The target is a YdhG-like domain-containing protein from a Bacteroidales bacterium.

Target sequence: MYNKSKEVDIYINSFDGDVKAKLIEIRELIIENAPLSNECISYQMPTYKGNGPIVYFGGFKNHVSLFPTSNGIEAFEEELKEYKHSKGTVQFPVSKPLPIDLIKRIVLFRVKEDLEKGALNCYSKKKKLQ

The starting design is an 80-residue helical minibinder: MKKNKAKKNSSAAYKELEKIISKKLYKYAGIKLSKEEVAKLIREVLKEAVKEGYDKEDALEVIIMQLEIMKLYREDKEEQ

Computed backbone of the complex, before any changes:
């Protein structure tokens, strides 16, 4: 069972309306696709960590943002062209449905990178994924 | 045979790296820097982190993420 962070609960509950709904949706997408991650707050935003950070997300007035690192942005650049994005972030307008499949694939990509990096950087015990 | 270390234990080392970089970048929060000034700041902070033994790619990613986050918060406040 996933350990949801109380601090992330408080963060999301500080929003209302469509922004709050989308933050909940992003949170659930991340948890579903990074079930071994640790949820916490970093930079005043929900954060998901494995061997290092996997993704962050945050709510803003007119959009929600995903921070999948520069590798995550680069790997999906063609599909991100329809969204406002920069070197480390992508913005999803509140006025549109979230691109569920794209977000899932980005999270899975980052989980894979995190696992591979952990294997290369140390001999610590690894949890096996099925 | 686990070693204590300031080295590449990914979770603990990454937290320390974030703290080091945050201290360097925090004093520029709310300050608009030119593209040239940002590049110089990135090079300085990156060089210091590598000198302390942190992974170059990790350090660069932390710098980018922190700068992007600072930019988004600044822009959101300017929108009202």

The site spans target strands bearing M45, Y56, H63, S65, F67 and Q91, loops bearing Y43, P53, F60, K61 and S86 through T89, and the helical residues S70 and K117. The binder meets it mainly with helix 4, helped by helix 2. Every structure and binding effect here comes from computation, not measurement. All swaps are in the binder, and each candidate is built from and compared with the best design so far.

Problem: M65L and E79Q alter helix 4. M65 rests on target Y56 and F67, while E79 grazes target K61 and N62. How does this candidate fare?

Solution: It is a better predicted binder, and both swaps are kept. L65 adds target Y43 to its contacts, while Q79 stays marginal. Branched leucine may fit this aromatic cluster more snugly, though neither swap is tested alone.

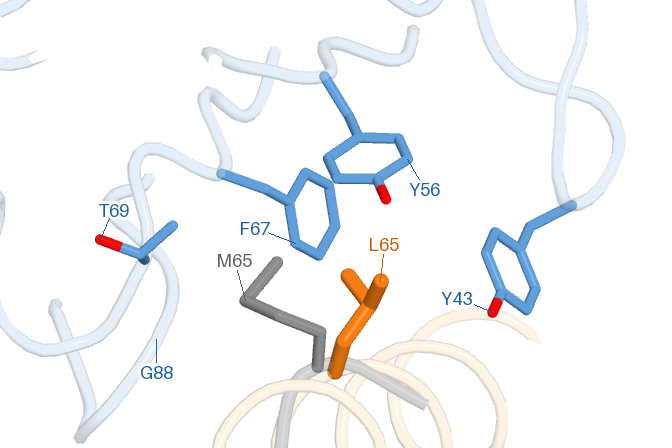
M65L amid target Y43, Y56 and F67, with the old side chain gray, the new one orange and target residues blue. In every panel, a dashed line is a polar contact in that particular model; only those that persist from model to model count as bonds in the text.

Problem: A12K and I20M change helix 2 positions with no steady target contact. E68D shortens a helix 4 acid that hydrogen-bonds to target S86 and the K87–T89 backbone. What follows?

Solution: The candidate ranks better, and all three swaps carry forward. D68 retains the bonds to target S86 and G88, and binder D76 gains a backbone hydrogen bond to target K61. K12 and M20 stay off the target. The shorter acid may seat the helix better, but the credit is shared.

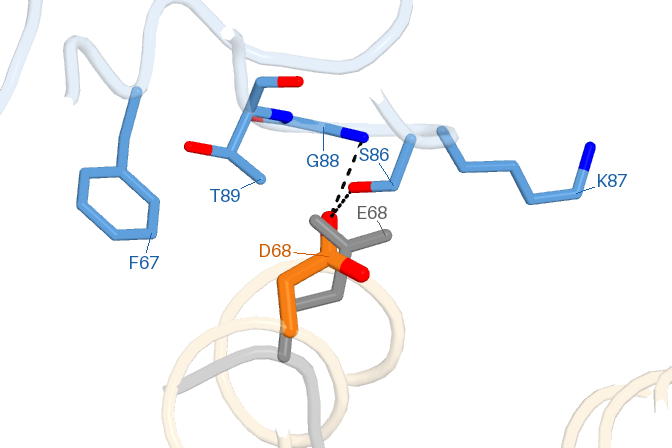
E68D beside target S86, K87, G88 and T89.

Problem: D68, bonded to target S86 and G88, is reverted by D68E. Y73K replaces a ring lying on target F60, and Q79A removes an amide now bonded to target N62. What is the result?

Solution: A large predicted loss. E68 keeps those bonds, but K73 and A79 hardly reach the target. The binder shifts, and helix 2 loses target Y43 and P53. Lost aromatic packing on F60 may contribute.

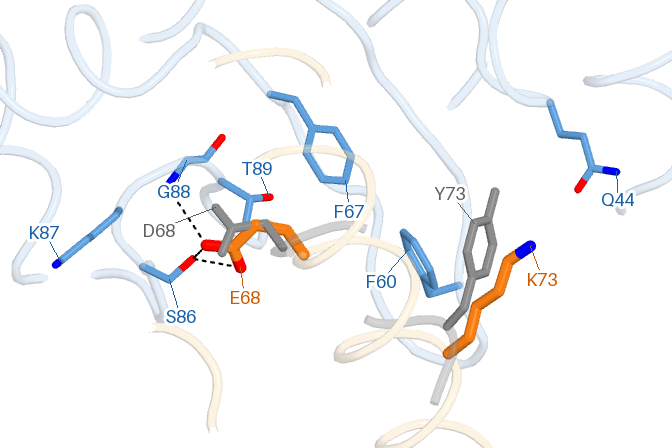
D68E and Y73K near target F60, S86 and G88.

Problem: Q66, on helix 4, packs against and hydrogen-bonds to target Y43. Q66F comes with N9S, off the interface in helix 1, and Q79D, at the contact with target N62. How do they rank?

Solution: Far worse. F66 still touches Y43 but cannot hydrogen-bond, a plausible cost. D79 also loses the bond to N62, and S9 only brushes target N121.

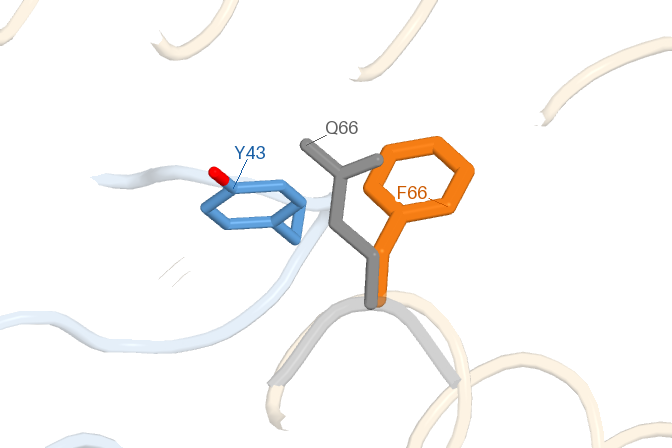
Q66F next to target Y43.

Problem: N9S, away from the target, now joins Q66R at the bond to target Y43 and Y73H at the contact with target F60. What happens?

Solution: The candidate is predicted to bind much worse. R66 and H73 still touch their partners, but the pose moves, and both position 66 and binder E18 lose their bonds to Y43. That hydroxyl-bearing ring may help hold the binder in register.

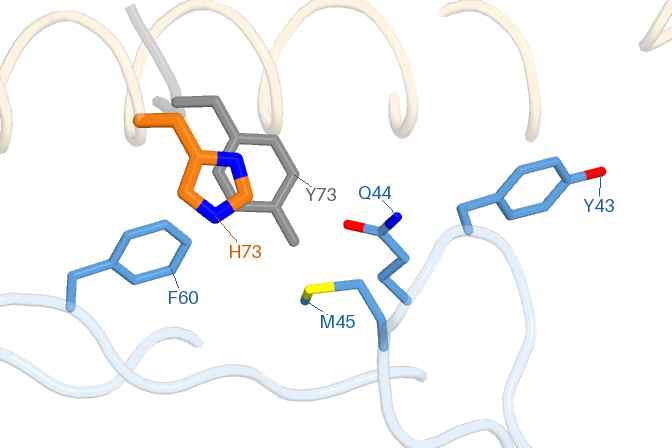
Y73H near target Y43, M45 and F60.

Problem: Neither K7 in helix 1 nor I42 in helix 3 steadily touches the target. What do K7L and I42R do?

Solution: They make a far poorer predicted binder. The new side chains also stay off the target, yet the binder moves and helix 2 loses target Y43 and P53. The contacts do not explain why.

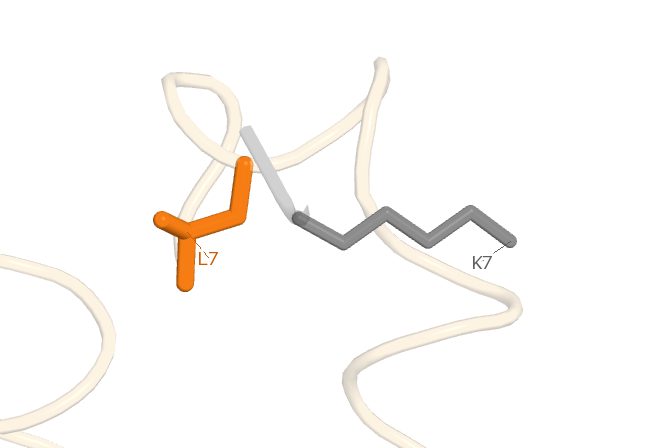
K7L, with the old binder laid onto the new pose and no target residue close enough to draw.

Problem: On helix 4, E61 hydrogen-bonds to target S70, D76 lies on target F60 and bonds to target K61, and Q79 bonds to target N62. How do E61I, D76P and Q79I fare?

Solution: The candidate is far inferior by the score, and no reliable pose emerges. Proline lacks a backbone NH and disrupts helices, so D76P is a reasonable suspect, though not an isolated one.

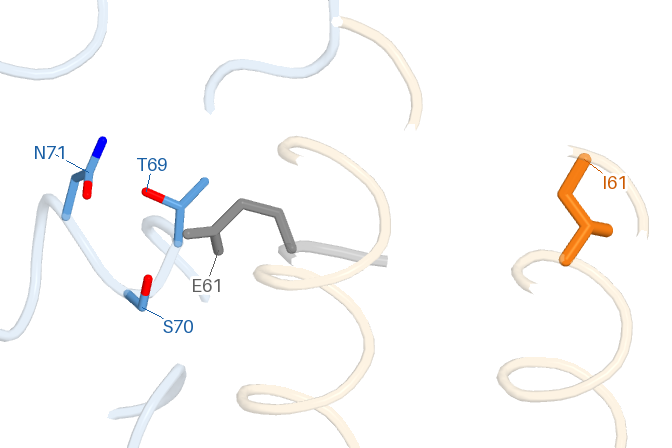
E61I near target T69, S70 and N71, with the variant laid onto the earlier design's pose.

Problem: L72F enlarges a helix 4 residue lying among target F60, F67, T89 and Q91. It comes with V62L, where valine grazes target Y43, and N9F, off the interface. What is the effect?

Solution: A large predicted loss. L62 reaches target Y43 and Y56, and F72 trades F67 for H63. The pose shifts, and binder E18 and Q66 lose their bonds to Y43. The added bulk may push the helix out of place.

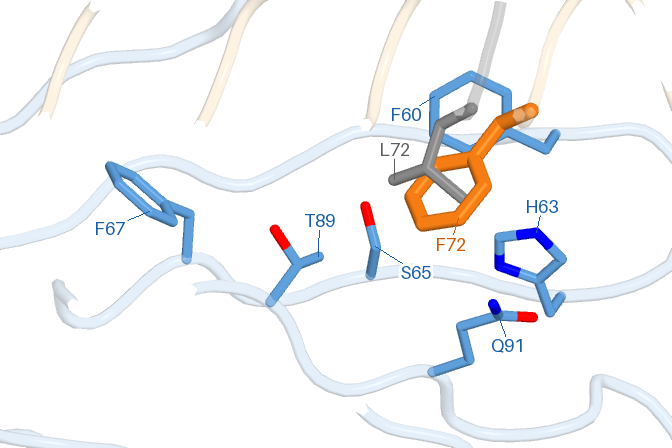
L72F among target F60, H63, F67, T89 and Q91.

Problem: On helix 4, I64 rests on target K87, Q66 bonds to target Y43, and Y73 lies on target F60. Where do I64S, Q66I and Y73L leave the design?

Solution: It ranks far worse. S64 loses contact, I66 packs without a hydrogen bond, and L73 scarcely reaches F60. The binder shifts, probably because several supports weaken together.

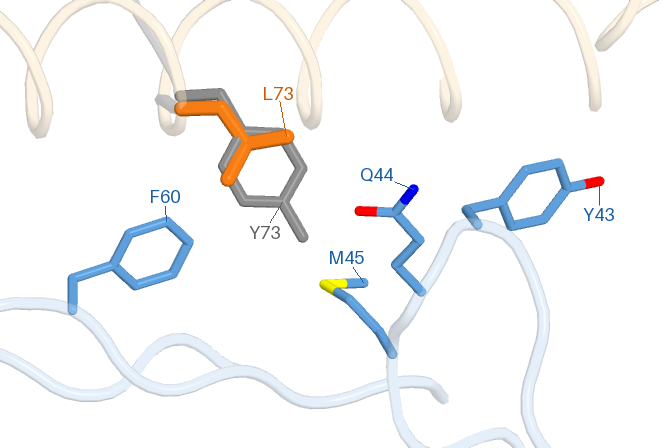
Y73L near target Y43, M45 and F60.

Problem: D76A trims the acid that meets target F60 and K61. V62E puts a charge where valine grazes target Y43, and N9D lies off the interface. What results?

Solution: A much poorer predicted binder, with no trustworthy placement on the target. Losing the aspartate could free this end of helix 4, or a charge beside the aromatic cluster could be costly.

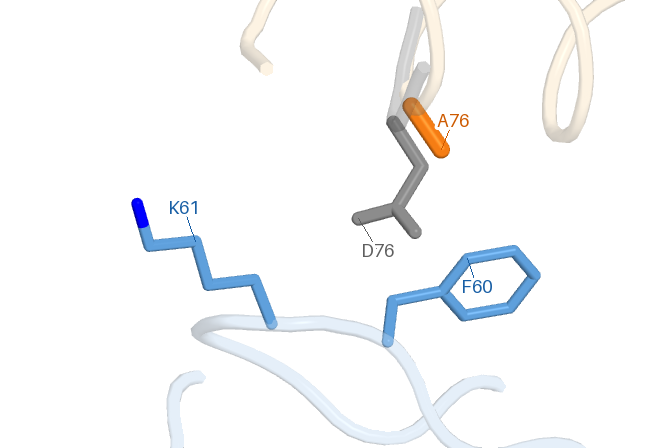
D76A beside target F60 and K61.

Problem: E18, on helix 2, packs against and hydrogen-bonds to target Y43, while I42 has no steady partner. How do E18W and I42Q fare?

Solution: They are predicted to bind far worse. W18 touches Y43 without bonding, and Q42 skims target K87. In the shifted pose, binder L65 loses Y43 and Q66 loses its bond to it, suggesting that tryptophan crowds this spot.

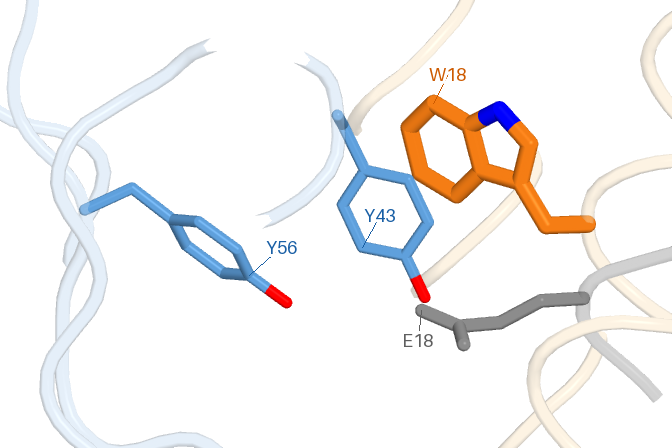
E18W near target Y43 and Y56.

Problem: Binder L65 sits on target Y43, Y56 and F67, while E61 and Q79 bond to target S70 and N62, respectively. What comes of E61M, L65I and Q79Y?

Solution: The candidate is far inferior by the score. As the pose moves, I65 keeps only Y56 of those rings and joins M61 against target T69, while Y79 has no steady contact. Isoleucine branches nearer the backbone and may fill the cluster less well.

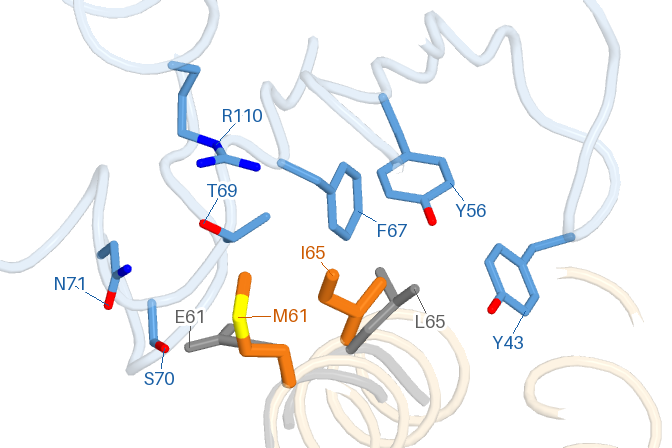
L65I and E61M near target Y43, Y56, F67, T69 and S70.

Problem: E61D shortens the acid bonded to target S70, and D68N neutralizes the one bonded to target S86 and G88. L72E puts a charge among target F60, F67, T89 and Q91. How does this rank?

Solution: Better, and all three swaps are kept. D61 and N68 give up those hydrogen bonds, with N68 resting on target F67 and T89. E72 still packs on F60 and F67 and now bonds to target H63, S65 and Q91. Glutamate likely suits this pocket because its stem meets the rings while its tip satisfies polar groups.

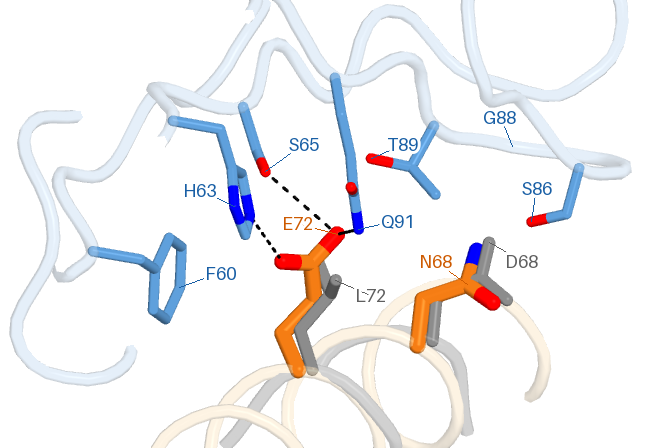
L72E and D68N near target F60, H63, S65, T89 and Q91.

Problem: I21V, I42R and E57K change residues in helices 2, 3 and 4 that lack steady target contacts. What is the outcome?

Solution: The candidate ranks about the same and is not kept. V21 and R42 stay clear of the target. K57 bonds to target S70 and N71, but water may compete for such bonds at the rim.

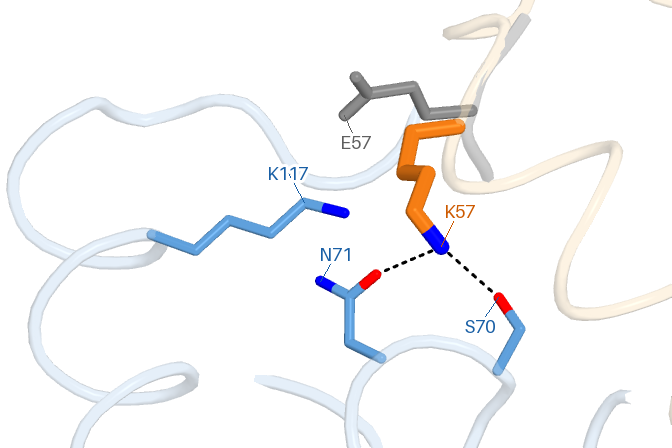
E57K near target S70, N71 and K117.

Problem: In the best design so far, K7 touches target G50, while K35 and I42 have no steady partner. What do K7L, K35E and I42R bring?

Solution: No clear predicted change, so they are set aside. L7 loses G50, E35 stays off the target, and R42 reaches target K87. K7L and I42R were costly earlier, so their effect seems to depend on the rest of the binder.

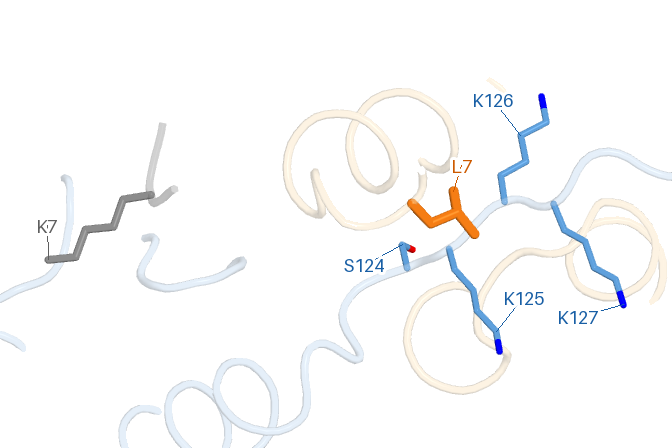
K7L near target S124 through K127, with the old binder laid onto the new pose.

Problem: N68 rests on target F67 and T89, and E72 bonds to target H63, S65 and Q91. What if N68D and E72L restore the earlier residues while D61 stays?

Solution: The candidate is a poorer predicted binder. D68 regains its bonds to target S86 and G88, but L72 can only pack. This supports N68 and E72 as a pair, with the bonds from E72 the likelier cause.

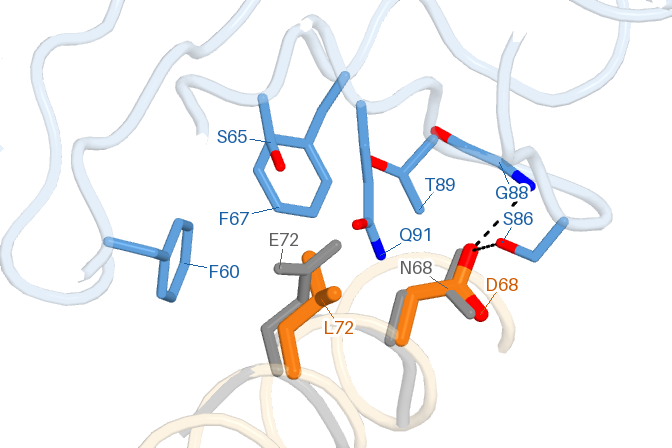
E72L and N68D near target F60, S65, F67, S86 and Q91.

The best design overall carries A12K, I20M, E61D, M65L, E68N, L72E and E79Q. It is predicted to bind far better than the start, with a confidently modelled interface.

Final sequence: MKKNKAKKNSSKAYKELEKMISKKLYKYAGIKLSKEEVAKLIREVLKEAVKEGYDKEDALDVIILQLNIMKEYREDKEQQ

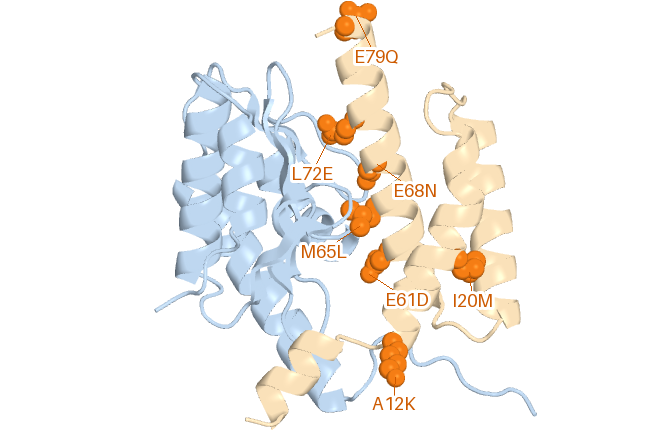
The whole final complex, with the target pale blue, the binder pale orange and side chains that differ from the start as orange spheres.

The predictions favor a helix that lays aliphatic L65 and I69 on the target's aromatic cluster of Y43, Y56 and F67, with polar E18 and Q66 hydrogen-bonding to Y43. They favor glutamate at binder position 72, reaching target H63, S65 and Q91, paired with asparagine at 68. Binder Y73 and D76 hold the target's F60–K61 loop, I64 rests on target K87, Y14 meets target P53, and acidic D58 pairs with target K117.

Since swaps came in groups, the cautions are inferences. The predictions disfavor replacing Q66, Y73 or D76, large rings at binder positions 18 and 72, and hydrophobic residues at 61. Extra contacts at the rim bring no clear predicted gain.